The target is a ferric uptake regulator family protein from Peptostreptococcaceae.

Target sequence: MKNCDNIQELSDFLMKHNIKPSFQRIKILQRLGSKKDHPTVNQIYTDLVEQIPSLSKTTVYNTLNLFIKEGVARSINADTSESRYDLITSSHGHFLCNKCGNIYDFDITDNINFDFLSKQGNEITSLDITIRGICKNCTDKK

Starting binder: MTLRDILRELGMDEEIAQEIVEGVRPDVSDEAFAELVAFNLMGQRGASISETAERFLRLIRALKAA

This is the structural model for those sequences.
């Protein structure tokens, strides 16, 4: 997805993933792609409700579940009570700090591959890497 | 005749119509709801968002008045 401000490009992206585009689905997708802040349902709702006064949190939640089902998004389970969400756009992983709850993106380099699974006759359809630990900021605060 | 029947008659995809009907807040104005409907009908030729929303509002108000 090259341009998250282009409504047609967002619509085409959803159709590619077997999701019928709707205005609210496109806007939720746009919100996920416009920032790399790993939002909750409430944050997405709060950001969009001014533009779409009829939007409910239920619509946001159901849309995110549909995006997860169809491989567009993933949930990031931190130690908090609320799930966070991110787009599955390129090979990248998440580092979750167990102390502060911050989520950091990192790129999965070409030096790390899972070709051995393909050589065993498997078909790889997605890659989801989450690493948990203590971030530098929390380690420095000893 | 139901709200979903009206949306279907206006040419909205049935899955999208169900999403809209099930996801609308009960306290939203008819005008705000009509705007969402109009945005989801943008494939309609020759109609603006405002004209589409106004057409929908007339249909809903006629239904409520019956």

All structures and effects on binding described here were computed rather than measured.

The first mutant, E19Q in helix 2, was expected to be a much weaker binder than the start. E19 had formed a salt bridge with target R25 and hydrogen bonds with target S22 and Q24. Glutamine is similar in size but neutral, and the mutant could not be placed reliably on the target, which suggests that the charge mattered.

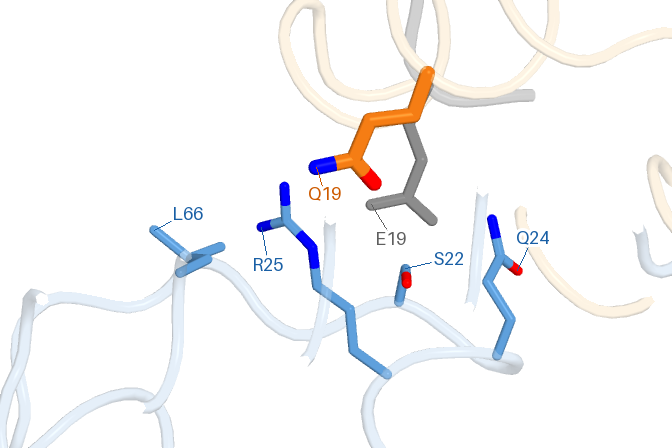
E19Q laid onto the earlier pose, with the old side chain in gray, the new one in orange and target S22, Q24 and R25 in blue. Only one of the repeated predictions is pictured each time, with dashes for its possible hydrogen bonds; the description keeps to bonds found in a majority of the models.

E19S/R25V was also predicted to bind far more weakly. Binder R25, in the loop after helix 2, had hydrogen-bonded to target Y45 and the backbone of target P53, which a valine side chain cannot do. With the E19 carboxylate gone too and no dependable complex to inspect, the two effects could not be separated.

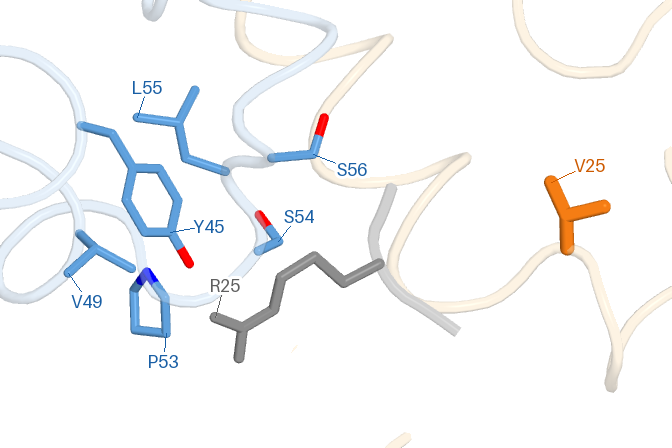
R25V laid onto the earlier pose, near target Y45, P53, L55 and S56.

With I16F in helix 2, the expectation was a much weaker binder. I16 had rested against target K20 and S22. No clear binding arrangement emerged for the mutant, perhaps because a broad ring did not fit the space that isoleucine had filled.

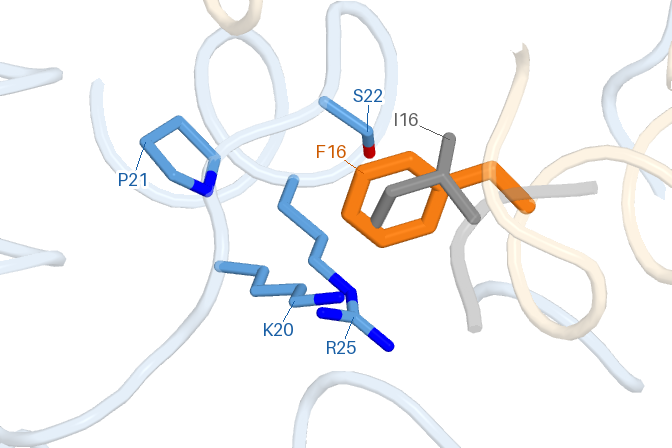
I16F with target K20, P21, S22 and R25.

E15K/E19R lowered predicted binding sharply. Both helix 2 glutamates had paired with target R25, and E15 also with target K20. Reversing them would put positive charges opposite a positive patch, a likely reason why the binder's position became uncertain.

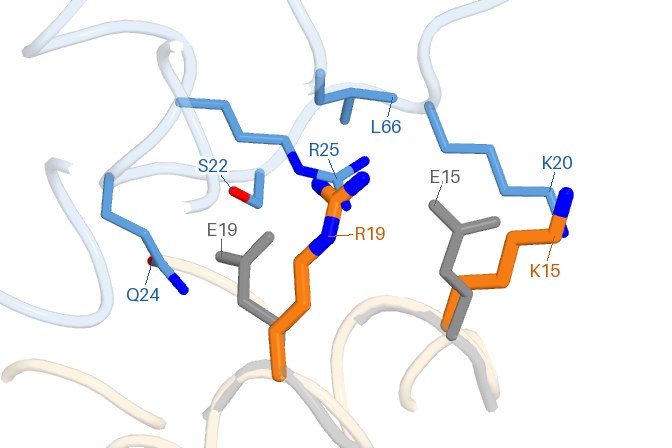
E15K/E19R laid onto the earlier pose, with target K20, S22, Q24 and R25.

I16L was expected to make a far weaker binder. Leucine matches isoleucine in size but branches farther from the backbone, and the mutant had no well-defined fit. Together with I16F, this suggested that the contact with target K20 and S22 depended on shape as well as hydrophobicity.

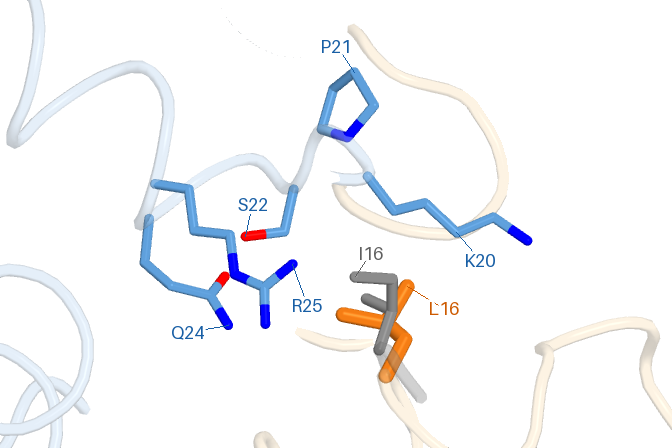
I16L beside target K20, P21, S22, Q24 and R25.

For E15N, modelled binding was much weaker than for the start. Asparagine is shorter than glutamate and cannot replace its salt bridges to target K20 and R25. Their loss probably explains the result, although the mutant's own contacts could not be established.

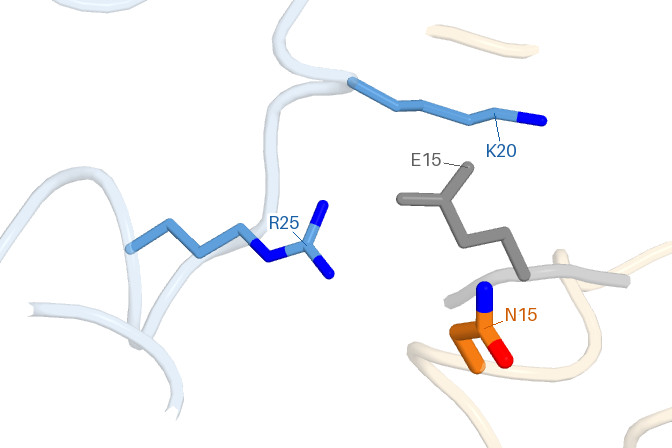
E15N with target K20 and R25.

G43I, in helix 3, came out as a much weaker predicted binder. G43 had made no consistent contact with the target, and the mutant gave no trustworthy complex, so the contacts did not explain the drop.

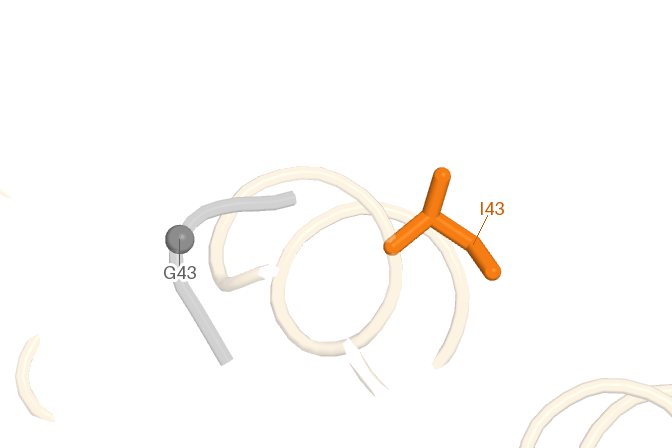
G43I laid onto the earlier pose, with no target residue near enough to be drawn.

V24N/N40V was expected to bind much more weakly, and its placement was unresolved. Loop residue V24 had only grazed target S54, whereas N40 in helix 3 had hydrogen-bonded to target Q24 and the backbone of target F23. Valine's inability to make those bonds is a plausible cause, but the pair did not isolate it.

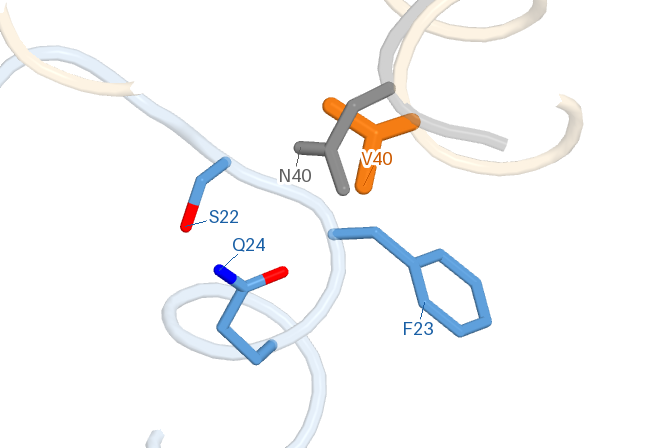
N40V laid onto the earlier pose, beside target S22, F23 and Q24.

A large loss in predicted binding followed L36G. This helix 3 leucine had made only light contact with target F23, Q24, I52 and S54, yet without it no convincing complex formed. Glycine may have left a cavity or made the helix less stable.

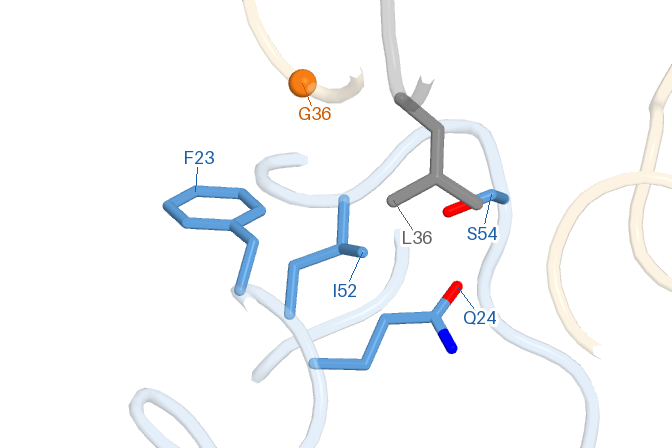
L36G among target F23, Q24, I52 and S54.

I20T/R25N was expected to be a weaker binder than the start. In helix 2, T20 lost the faint contact I20 had made with target Q24. Binder N25 lay against target S54 and formed a backbone-to-backbone hydrogen bond with it, in place of arginine's bonds to target Y45 and P53. Binder E19 also lost its hold on target Q24, while binder L36 gained packing with target F23 and Q24. The new contacts apparently did not make up for the old.

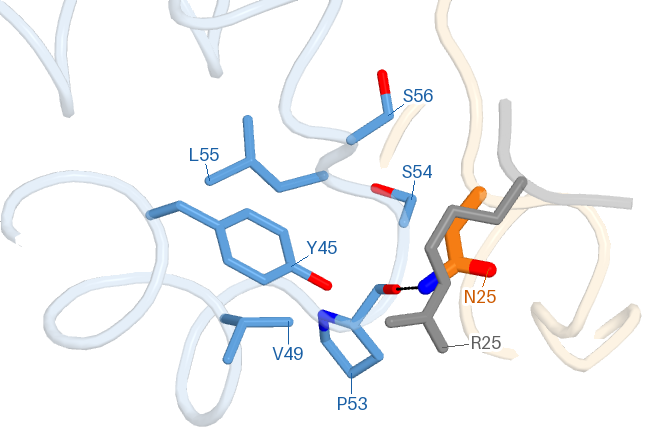
R25N with target Y45, P53, S54 and S56.

E19R on its own gave a far weaker binder in the prediction, with no settled position on the target. It replaced the partner of target R25 with a like charge. Every replacement tried at binder position 19 had removed the negative charge and fared badly, consistent with a need for that salt bridge.

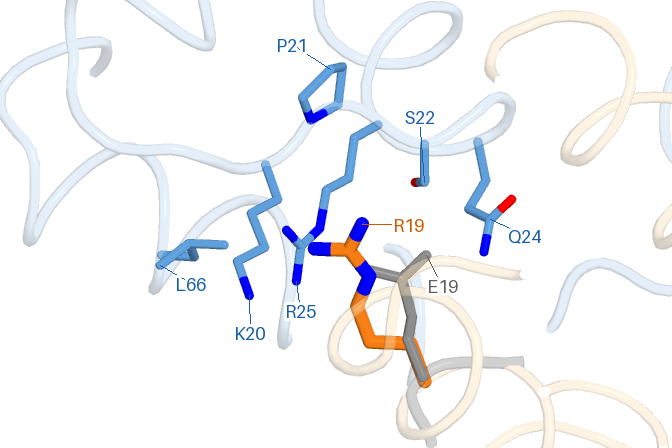
E19R laid onto the earlier pose, with target K20, S22, Q24 and R25.

N40G was likewise expected to be a much weaker binder. It removed the amide that had bonded to target Q24 and the target F23 backbone, and the binding geometry became unclear. This pointed to N40 mattering in its own right, though glycine could also have loosened helix 3.

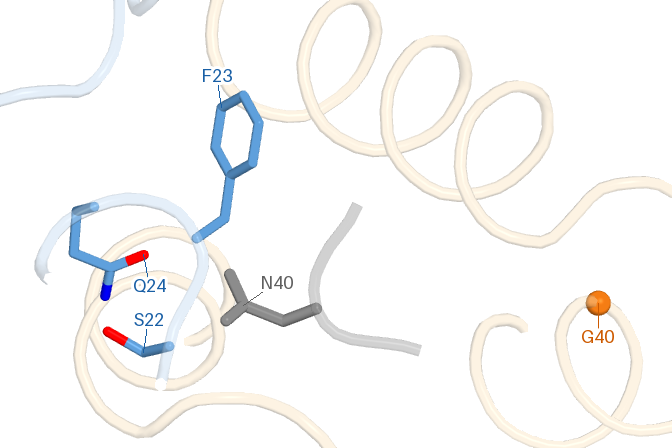
N40G laid onto the earlier pose, next to target S22, F23 and Q24.

V28A/F39L was expected to be a stronger binder and replaced the start as the best design so far. Loop residue A28 still touched target S54, and L39 in helix 3 still leaned on target F23. The smaller side chains may have fitted more comfortably, but the unchanged partners did not show why, or which mutation helped.

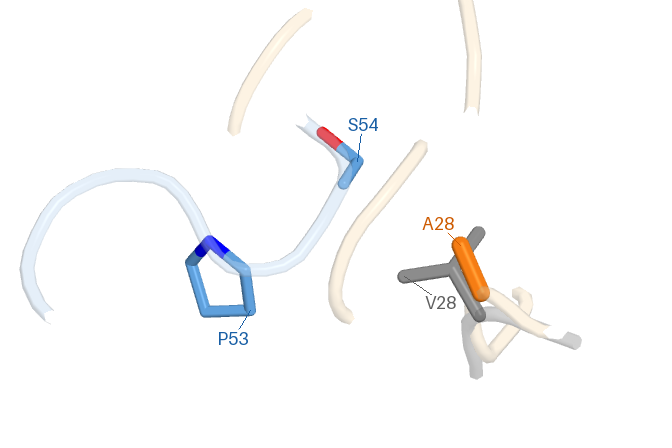
V28A with target P53 and S54.

Adding L39Y strengthened predicted binding further, so A28 and Y39 were carried forward. Tyrosine, like leucine, sat against target F23. Its longer reach and polar tip may have suited a position between that ring and the solvent.

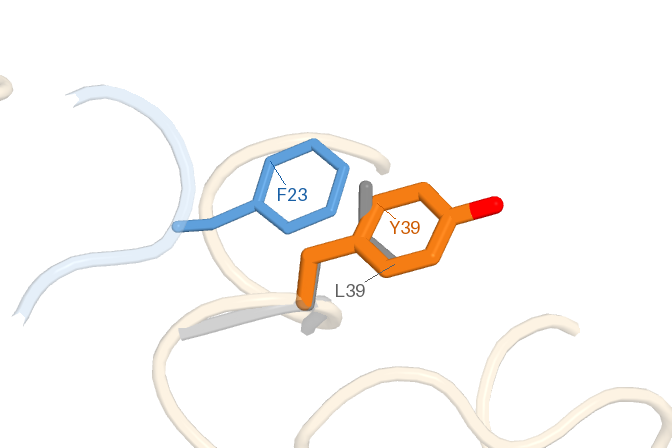
L39Y beside target F23.

Y39K was expected to bind about as well as the best design so far and was not kept. Lysine maintained the contact with target F23, presumably through its hydrocarbon stem, although binder Q44 lost a contact with target I7. An aromatic ring therefore seemed unnecessary here.

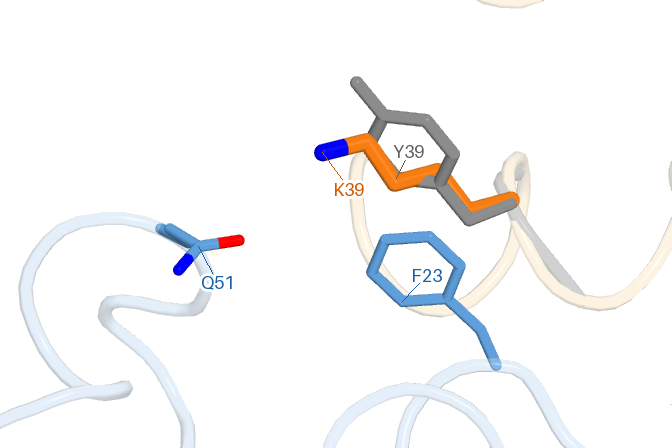
Y39K with target F23 and Q51.

A32Q, in helix 3, left predicted binding essentially unchanged. Alanine had brushed target P53 and S54, and glutamine made fuller contact with that proline. The added contact brought no evident benefit, and A32 stayed.

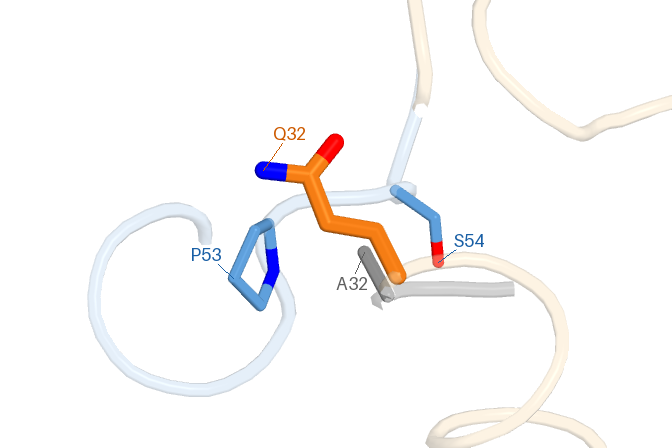
A32Q near target P53 and S54.

With Y39W, the binder was expected to be neither stronger nor weaker. Tryptophan met target F23 as tyrosine had, so its larger ring system appeared to add nothing. Y39 was retained.

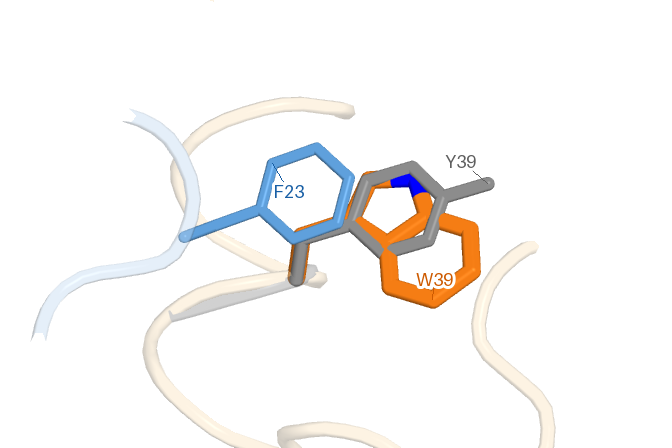
Y39W beside target F23.

G43I, this time on the design carrying A28 and Y39, was expected to be a stronger binder and became the best design so far. Where glycine had made no lasting contact, isoleucine reached target F23 and I26, a natural hydrophobic match. Binder R25 gained a hydrogen bond to the target L55 backbone, and binder L36 settled against target Q24. In exchange, binder I16 and E19 lost packing with target K20 and Q24 respectively, and binder G23 lost its backbone hydrogen bond to target T59.

The same mutation had been strongly unfavorable in the starting design. Its effect thus depended on position 28, position 39 or both. Residue 39 lies one helical turn away and also contacts target F23, making it a plausible but unproven influence.

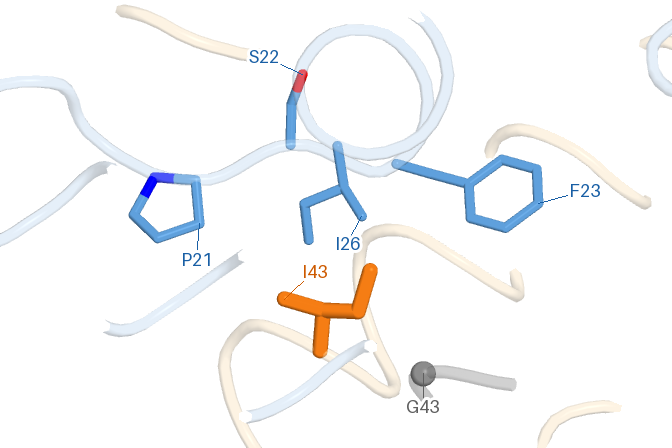
G43I with target P21, S22, F23 and I26.

D13E/L36N was expected to be a much weaker binder than the best design so far and was dropped. In the loop before helix 2, E13 preserved aspartate's salt bridge to target K20. N36, however, gave up leucine's contacts with target F23 and Q24, instead touching target P53 and hydrogen-bonding to target S54. Binder I20 gained contact with target S54, and binder R25 with target V49 and P53. Meanwhile, binder E15 lost its salt bridge to target K20 and binder E19 its hydrogen bond to target S22. This looked like a shift toward the target's P53 loop at the expense of the basic patch, though neither mutation was tested alone.

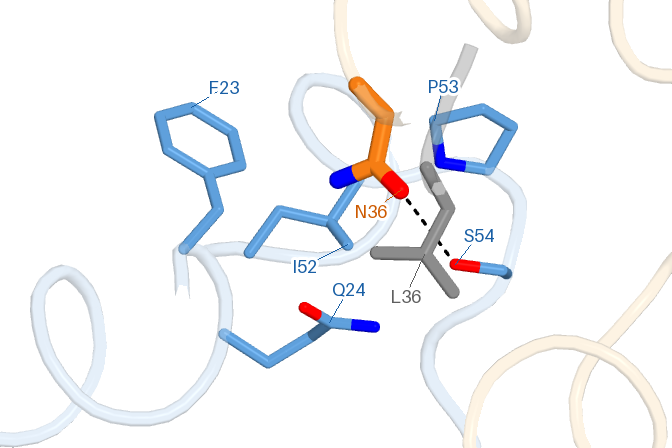
L36N among target F23, Q24, I52, P53 and S54.

The best design overall was V28A/F39Y/G43I, expected to be a much stronger binder than the start, with a confidently predicted interface.

Final sequence: MTLRDILRELGMDEEIAQEIVEGVRPDASDEAFAELVAYNLMIQRGASISETAERFLRLIRALKAA

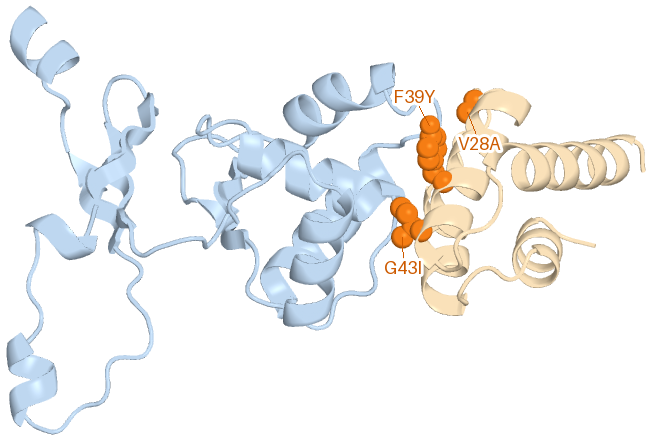
The final complex, with the target in pale blue, the binder in pale orange and the side chains that differ from the start as orange spheres.

The predictions favor an acidic binder face opposite target K20 and R25, supplied by D13, E15 and E19, with isoleucine at binder position 16 against target S22. They also favor keeping two hydrogen-bonding side chains on the binder: N40 for the target F23 backbone, and R25 for target Y45 and the P53 and L55 backbone, although that arginine was only changed in double mutants.

Around target F23 and I26, the preference is for hydrophobic packing from binder L36 and I43, the latter favorable only once A28 and Y39 were present. Binder position 39 accepted tyrosine, tryptophan or lysine about equally, and position 32 accepted alanine or glutamine. The binder changes to avoid are neutralizing or reversing E15 or E19, replacing I16 with leucine or phenylalanine, and stripping the side chain from L36 or N40.